# Mutating a nanobody against an Acinetobacter MmoB/DmpM family protein

The target is an MmoB/DmpM family protein from Acinetobacter, possibly a single domain of it.

Target sequence: MSQDKHEQDFVGPILGVGEVAEAAEEAVYIDNPDREIRIVKNSGYVRIEARGMCKITVETMADILGREFRLGELERSMPGFAGFVRTGDDEIIFMSSSK

Starting nanobody, numbered sequentially along the chain: QVQLVESGGGLVQAGGSLRLSCAASGITISLYAMAWYRQDPGKQRALVARISRVDLIYYDDSVKGRFTISRDNAKNTVHLQMNSLKPEDTAVYYCNAWSYRLKGNYWGQGTQVTVSS

Predicted structure:
Amino acid sequence: MSQDKHEQDFVGPILGVGEVAEAAEEAVYIDNPDREIRIVKNSGYVRIEARGMCKITVETMADILGREFRLGELERSMPGFAGFVRTGDDEIIFMSSSK
Amino acid sequence: QVQLVESGGGLVQAGGSLRLSCAASGITISLYAMAWYRQDPGKQRALVARISRVDLIYYDDSVKGRFTISRDNAKNTVHLQMNSLKPEDTAVYYCNAWSYRLKGNYWGQGTQVTVSS
Repeated sequence: MSQDKHEQDFVGPILGVGEVAEAAEEAVYIDNPDREIRIVKNSGYVRIEARGMCKITVETMADILGREFRLGELERSMPGFAGFVRTGDDEIIFMSSSK
Repeated sequence: QVQLVESGGGLVQAGGSLRLSCAASGITISLYAMAWYRQDPGKQRALVARISRVDLIYYDDSVKGRFTISRDNAKNTVHLQMNSLKPEDTAVYYCNAWSYRLKGNYWGQGTQVTVSS
């Protein structure tokens, strides 16, 4: 019961392994400083999740990578995600609820 | 007035080693991604190695396992240790400092590396 609610409350991207996924693993802690983070690695993929809401920003990704970064690069590396997604100008947010 | 000053280049025989250094003034390199680029005559500069502000490192495939980038934030310097040098490593090497947040993009004047066979 409570374990199922906690599992369903985690949201975030599923990314293919590579430098974008590596940077996102770091970025998720920086962009979600007060949230519980869960990172699960499977064959060729990384699930990067935060409880309730997971935000990834262009600024943090670019800062970590040391180069220009655009959200399109994240999206091309993201075959799936958990939760509901909202894409802004310089950030992408995954939410446990669409509202 | 930002300055990046490279040193440590020179002539070396194939199989040898060089250590490039880049001394920065006018910026605090802990706030920047630091990189080494190379330039061949008549060509555009190409990325060799980059170390981000949080020490995430990238190497061009041609130098992996032979070159090591490092930074010393306390001394405001960045280094490129170049081992097992080959004639094709011959180029002018440039230090670069880049920051998305600070809108900074600075270059040194370059140091020549020549590897003789």

Every structure and binding outcome here is a computed prediction, with no measurement behind it.

## Trial 1: S52F and R101Q

Q: The binder's S52, in CDR2, rests against target I64 and hydrogen-bonds to its backbone, while R101, in CDR3, only grazes target E59. I'm tempted to drop S52F with R101Q from the panel. Would that mean missing a better binder?

A: No, drop it; predicted binding declines, and the starting design remains the baseline. The variant has no reliable pose. Phenylalanine lacks serine's hydroxyl and may crowd the site, but either mutation could be responsible.

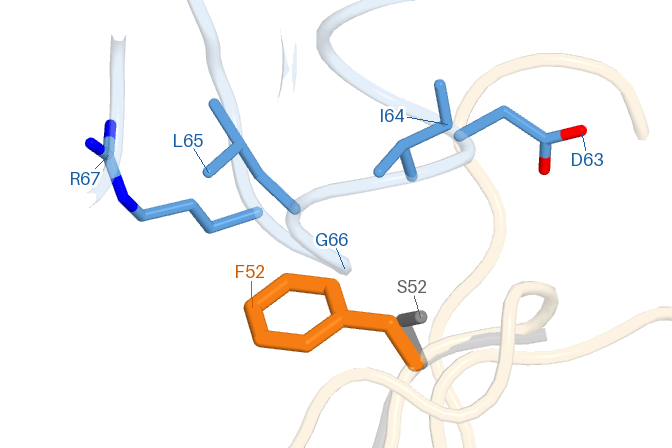
S52F overlaid on the baseline pose near D63 to R67, with the old side chain gray, the new one orange and target residues blue. The close-ups each come from a single predicted structure, whose polar contacts are dashed; only those that persist from model to model count as bonds in the text.

## Trial 2: V54Y

Q: The binder's V54, in CDR2, leans on I64 in a target helix. What happens to binding if we go with V54Y?

A: It is predicted to improve, and V54Y enters the baseline. Tyrosine keeps I64 and also reaches target I30, probably covering more hydrophobic surface than valine can. Nearby, the binder's R50 gains contact with target I64, including a backbone hydrogen bond, and moves away from the like-charged R67. Binder L56 meets target E26, while A33 and R50 let go of target G66.

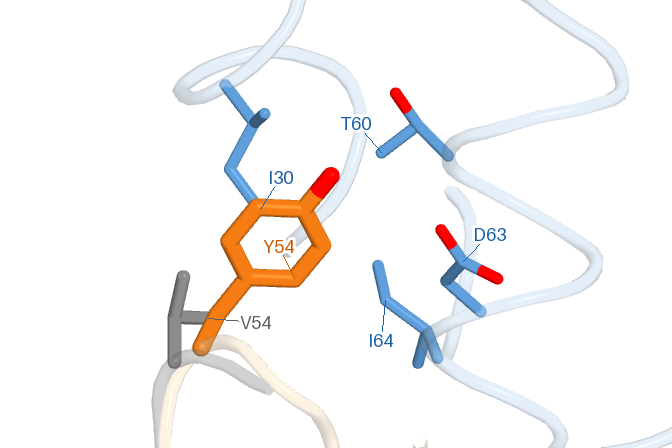
V54Y with target I30, T60, D63 and I64, the old binder overlaid on the new pose.

## Trial 3: Y54M and R101Y

Q: The binder's Y54 now spans target I30 and I64, and R101 brushes target E59. Could you tell me whether Y54M with R101Y tends to improve or spoil binding?

A: It spoils predicted binding badly, and no dependable pose emerges. Flexible methionine may be a poor substitute for a flat ring, though R101Y could share the blame.

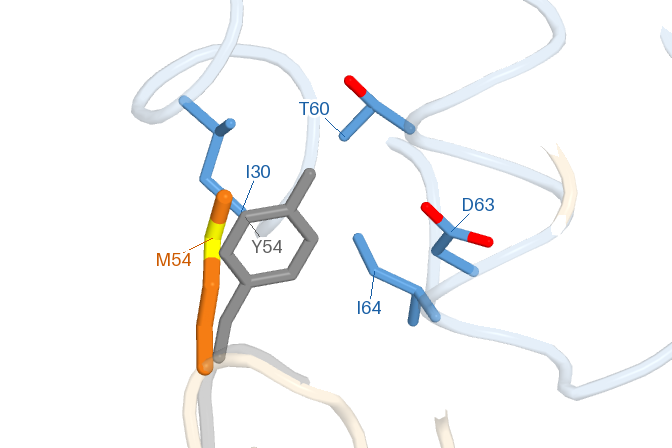
Y54M overlaid on the baseline pose, with target I30, T60, D63 and I64.

## Trial 4: Y54K

Q: What's the likely effect of Y54K alone, replacing the binder's ring against target I30 and I64?

A: Likely a large loss in predicted binding, with the pose left uncertain. Lysine presumably brings a charge to hydrophobic side chains that cannot compensate for it.

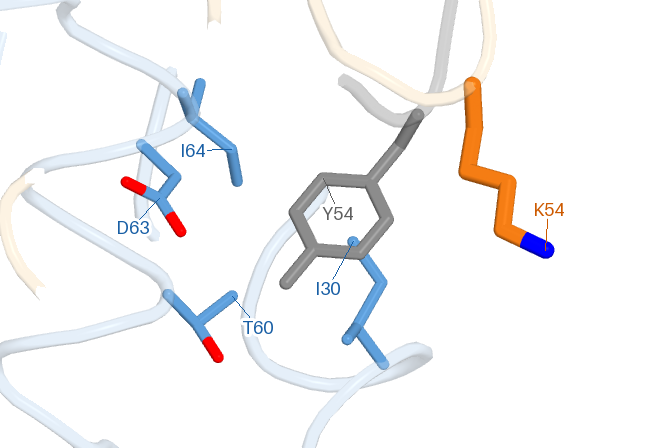
Y54K overlaid on the baseline pose, with target I30, T60, D63 and I64.

## Trial 5: Y54L

Q: Y54L puts a branched, hydrophobic side chain where the binder's tyrosine meets target I30 and I64. Would skipping it mean missing a better binder?

A: No, skip it; predicted binding declines. The pose is unreliable, but the outcome suggests that hydrophobicity alone is insufficient and that tyrosine's reach, shape or hydroxyl matters.

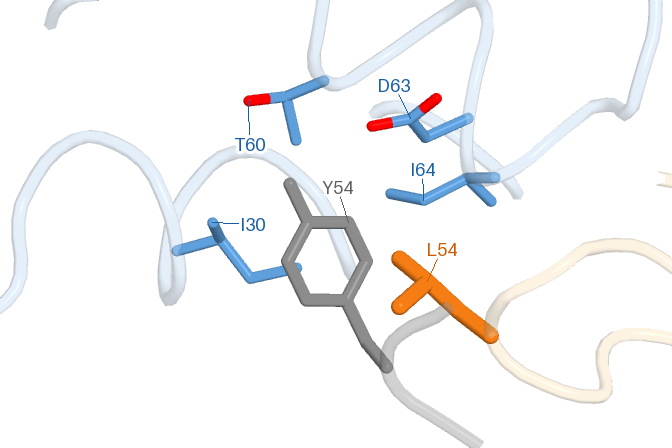
Y54L with target I30, T60, D63 and I64.

## Trial 6: Y100A

Q: The binder's Y100, in CDR3, lies against target V58, E59 and A62. It hydrogen-bonds to target D90 and, through its backbone, to D63. What happens if we go with Y100A?

A: Predicted binding gets weaker. Alanine keeps only the backbone bond to D63, and binder R50 stops nestling against target I64. The position probably needs a side chain long enough to cover the helix.

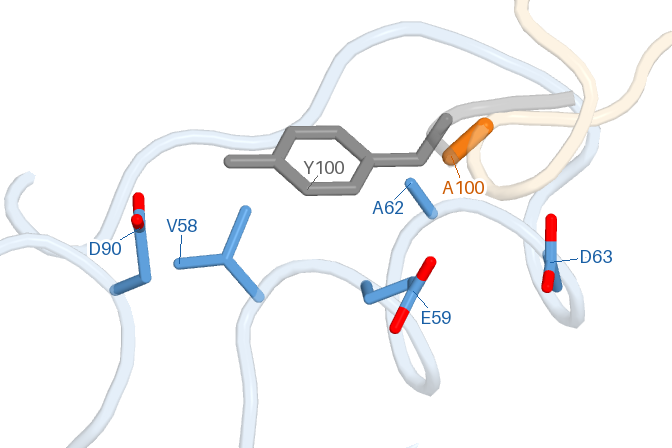
Y100A with target V58, E59, A62, D63 and D90.

## Trial 7: R50N and Y54M

Q: The binder's R50, in CDR2, touches target I64 and L65 and hydrogen-bonds to their backbone, while Y54 covers target I30 and I64. Does R50N with Y54M tend to help or harm binding?

A: It does great harm in the prediction, leaving no trustworthy pose. Asparagine may be too short to reach that backbone, but Y54M also appears in an earlier large loss, so R50N's share is unknown.

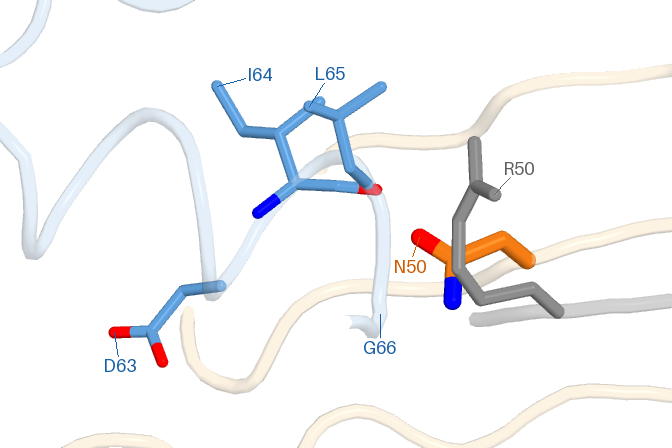
R50N with target D63, I64, L65 and G66.

## Trial 8: Y54R and R101E

Q: With the binder's Y54 on target I30 and I64, and R101 just reaching target E59, what's the likely effect of Y54R with R101E?

A: Likely a loss in predicted binding, and the pose is unresolved. Arginine may suit the isoleucines poorly, and glutamate may repel E59. This trial cannot separate the two.

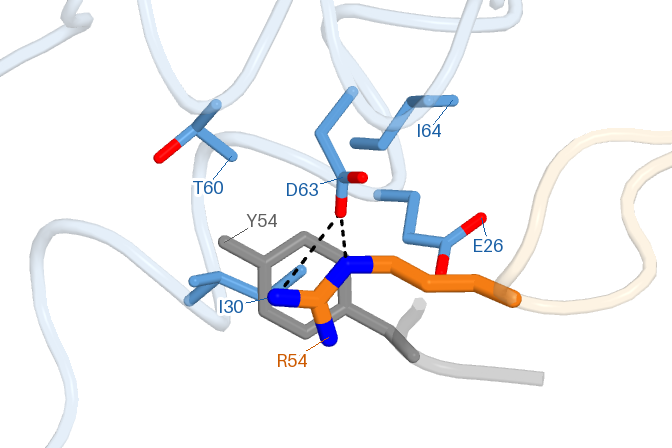
Y54R with target E26, I30, T60, D63 and I64.

## Trial 9: R53G and L56I

Q: In the binder's CDR2, R53 forms salt bridges with target E59 and D63, and L56 rests on target E26 and I64. If I drop R53G with L56I, do I miss a better binder?

A: Yes, keep it; it is predicted to bind better, and both mutations join the baseline. G53 hardly meets D63, and I56 retains only I64. Binder R50 slides from target I64 toward G66 and R67, and A33 regains G66. These contacts do not explain the gain, though the salt bridges appear dispensable.

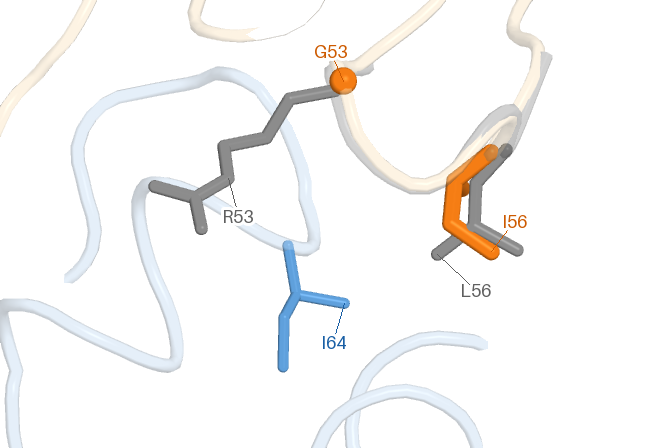
L56I and R53G with target I64, the old binder overlaid on the new pose.

## Trial 10: Y54V

Q: In this baseline, the binder's Y54 touches target E26, I30, D63 and I64. What happens if we restore valine with Y54V?

A: Predicted binding gets much weaker. Valine reaches only I64, supporting the idea that tyrosine earns its place by spanning a broader surface.

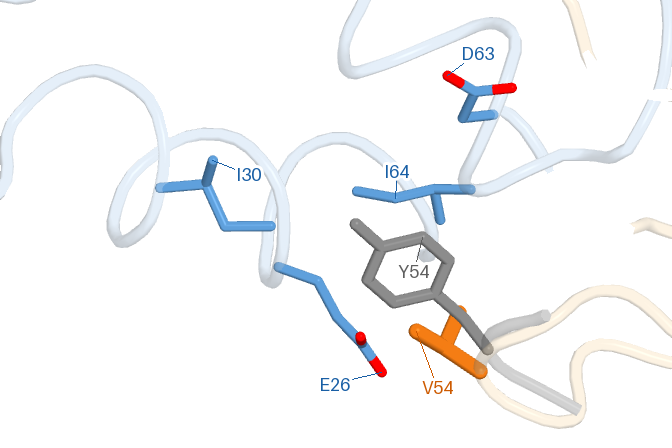
Y54V with target E26, I30, D63 and I64.

## Trial 11: Y58H

Q: The binder's Y58, in CDR2, has no persistent contact with the target. Would you expect Y58H to improve or spoil binding?

A: It seems to do neither in the prediction, so the baseline keeps Y58. Histidine also stays clear of the target, which probably explains the indifference, although binder I56 picks up target E22.

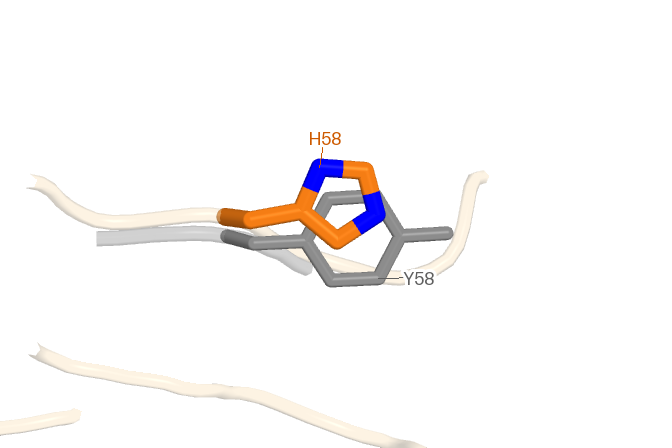
Y58H, with no target residue close enough to draw.

## Trial 12: A33E, Y100F and R101Y

Q: The binder's A33, in CDR1, touches target G66. Y100 covers target V58, E59 and A62, R101 touches E59, and both bond to D63 through their backbones. What's the likely effect of A33E, Y100F and R101Y together?

A: Likely a large loss in predicted binding, without a credible pose. Glutamate may be too bulky beside G66, and R101Y removes a positive charge near acidic residues, but no mutation is isolated.

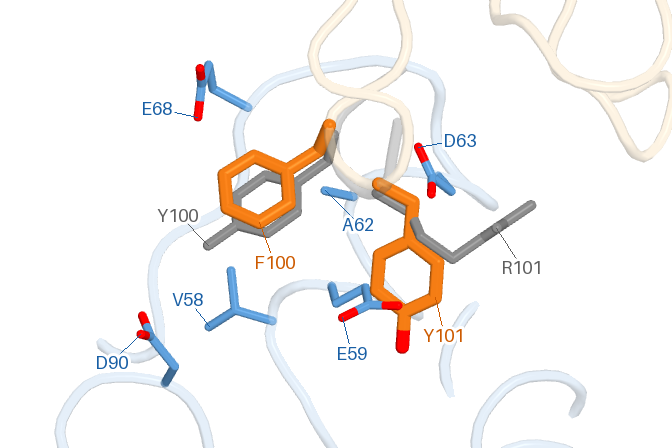
Y100F and R101Y overlaid on the baseline pose, with target V58, E59, A62, D63, E68 and D90.

## Trial 13: Y54D and Y100F

Q: The binder's Y54 spans target E26, I30, D63 and I64, and Y100 lies along target V58, E59 and A62. Would leaving out Y54D with Y100F cost me a better binder?

A: No, leave it out; predicted binding falls sharply, and the pose is uncertain. A short, negative aspartate plausibly suits neither the isoleucines nor their acidic neighbors, though Y100F may contribute.

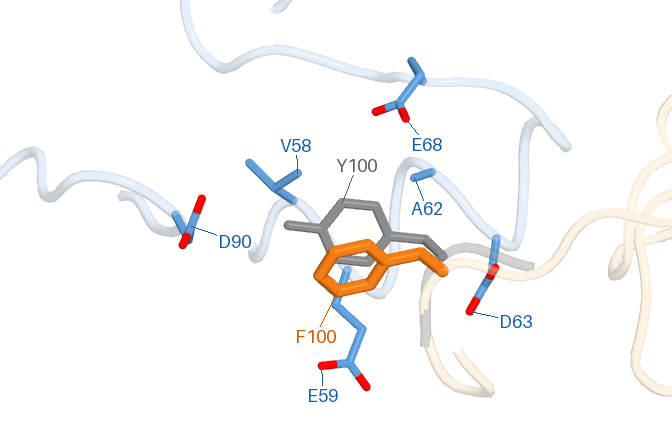
Y100F overlaid on the baseline pose, with target V58, E59, A62, D63, E68 and D90.

## Trial 14: R50D and Y54F

Q: The binder's R50 hydrogen-bonds to the backbone of target L65 and touches G66 and the like-charged R67. Y54 covers the target patch around I30 and I64. What happens with R50D and Y54F?

A: Predicted binding gets far weaker, and no firm pose is found. Aspartate might attract R67, but it cannot donate arginine's hydrogen bond. Whether losing the Y54 hydroxyl also matters remains open.

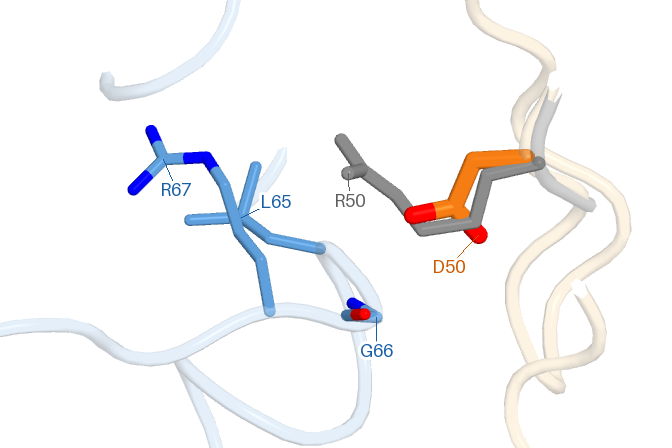
R50D overlaid on the baseline pose, with target L65, G66 and R67.

## Trial 15: R50Y and Y100F

Q: The binder's R50 sits along target L65 to R67, and Y100 along target V58, E59 and A62. Does R50Y with Y100F tend to improve or spoil binding?

A: It spoils predicted binding severely, with no reliable placement. A rigid ring may not reproduce arginine's backbone bond. Y100F recurs in large losses, but never alone, so its role is unclear.

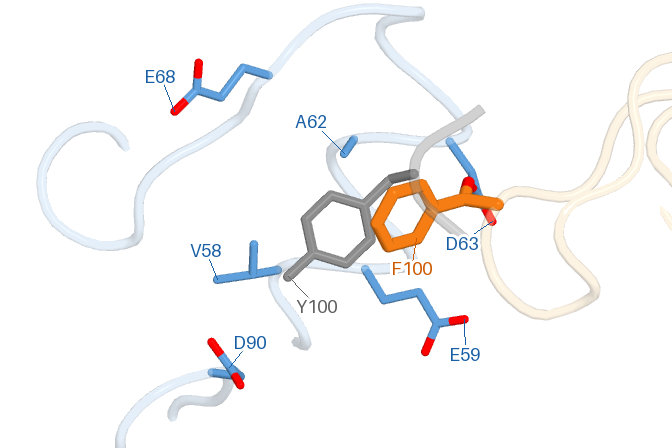
Y100F with target V58, E59, A62, D63, E68 and D90.

## Trial 16: G53T, W98Y and Y100R

Q: The binder's G53 skims target D63. In CDR3, W98 lies on target A62 and loop residues G66 to E68, while Y100 covers target V58, E59 and A62. What's the likely effect of G53T, W98Y and Y100R?

A: Likely a gain in predicted binding, and all three enter the baseline. T53 hydrogen-bonds to D63 through both side chain and backbone. Y98 keeps A62, G66 and R67 and bonds to the backbone of E68. R100 preserves the helix contacts and forms salt bridges with target E59 and D90. Binder R50 returns to target I64, away from R67, while A33 leaves G66. Better polar pairing probably helps, though no single mutation can take the credit.

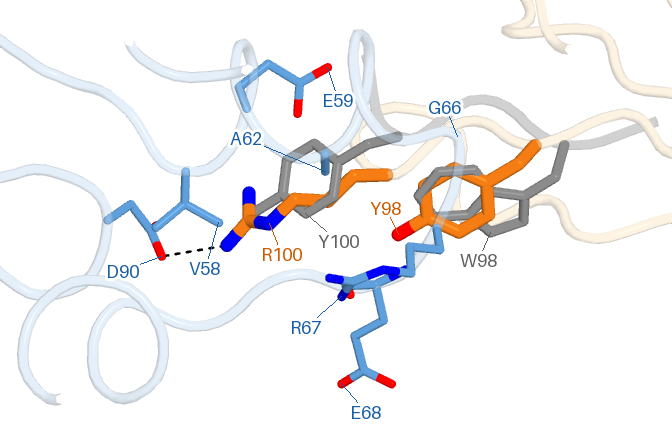
Y100R and W98Y with target V58, E59, A62, G66, R67, E68 and D90.

## Trial 17: T53I, Y98L and R100L

Q: The binder's T53 bonds to target D63, Y98 to the target's E68 backbone, and R100 pairs with target E59 and D90. I'm tempted to drop T53I with Y98L and R100L. Would I miss a better binder?

A: No, drop it; predicted binding declines steeply, and the pose is undetermined. These hydrophobic side chains cannot form hydrogen bonds or salt bridges, which probably costs the group its grip.

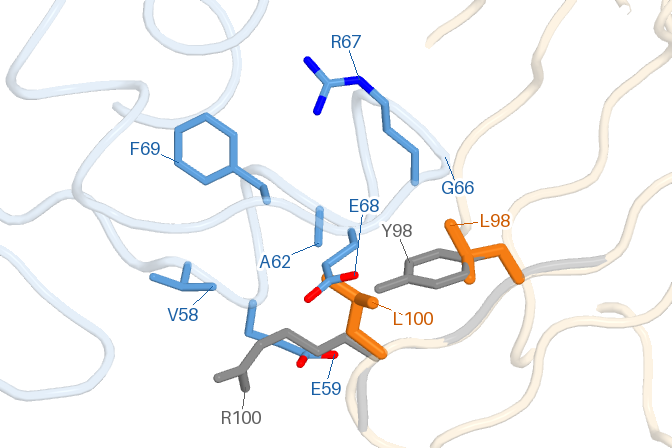
R100L and Y98L overlaid on the baseline pose, with target V58, E59, A62 and G66 to F69.

## Trial 18: R50V, T53K and Y98H

Q: The binder's R50 holds target I64 and L65, T53 bonds to target D63, and Y98 lies across target A62, G66 and R67. What happens with R50V, T53K and Y98H?

A: Predicted binding gets much weaker, with no convincing pose. Valine cannot donate R50's hydrogen bond, lysine may fit less neatly than threonine, and histidine may fall short of the target's E68 backbone. Their separate effects are unknown.

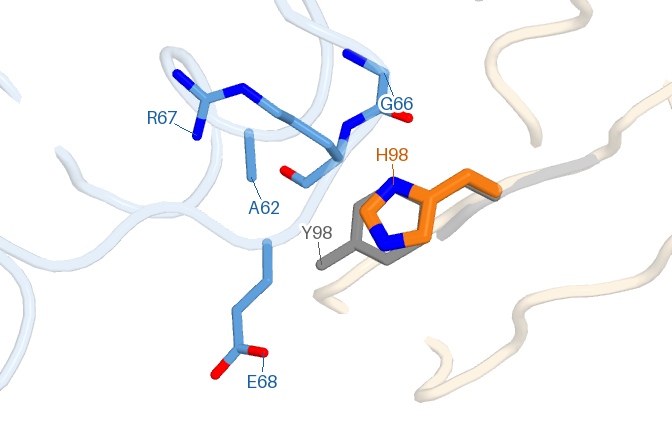
Y98H overlaid on the baseline pose, with target A62, G66, R67 and E68.

## The final design and what the target favors

The best design comes from trial 16 and differs from the start by R53T, V54Y, L56I, W98Y and Y100R. It is predicted to bind far better than the starting nanobody, with a confidently modelled interface.

Final sequence: QVQLVESGGGLVQAGGSLRLSCAASGITISLYAMAWYRQDPGKQRALVARISTYDIIYYDDSVKGRFTISRDNAKNTVHLQMNSLKPEDTAVYYCNAYSRRLKGNYWGQGTQVTVSS

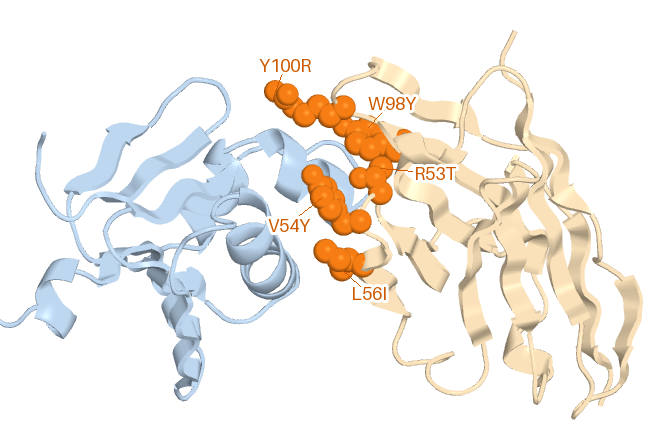
The final complex, with the target pale blue, the binder pale orange and side chains that differ from the start as orange spheres.

The predictions favor a binder that grips the target's helical stretch from V58 to L65 and the loop after it. The clearest preference is for tyrosine at binder position 54, reaching target I30. Beside it, I56 covers target E26 and I64, S52 rests on D63, and R50 hydrogen-bonds to the I64 backbone. Every variant replacing R50 fares much worse, though always with other mutations present.

The acidic part of the target appears to favor well-placed polar partners: a small hydrogen-bonding threonine at binder position 53 for D63, and a long, positive arginine at 100 for E59 and D90. Tyrosine at 98 supplies a ring for the target's loop and a bond to its E68 backbone. These three are supported only as a group, and binder R101 adds a backbone bond to E59.

The predictions argue against aliphatic or charged replacements at binder position 54, trimming position 100 to alanine, and making 53, 98 and 100 all purely hydrophobic.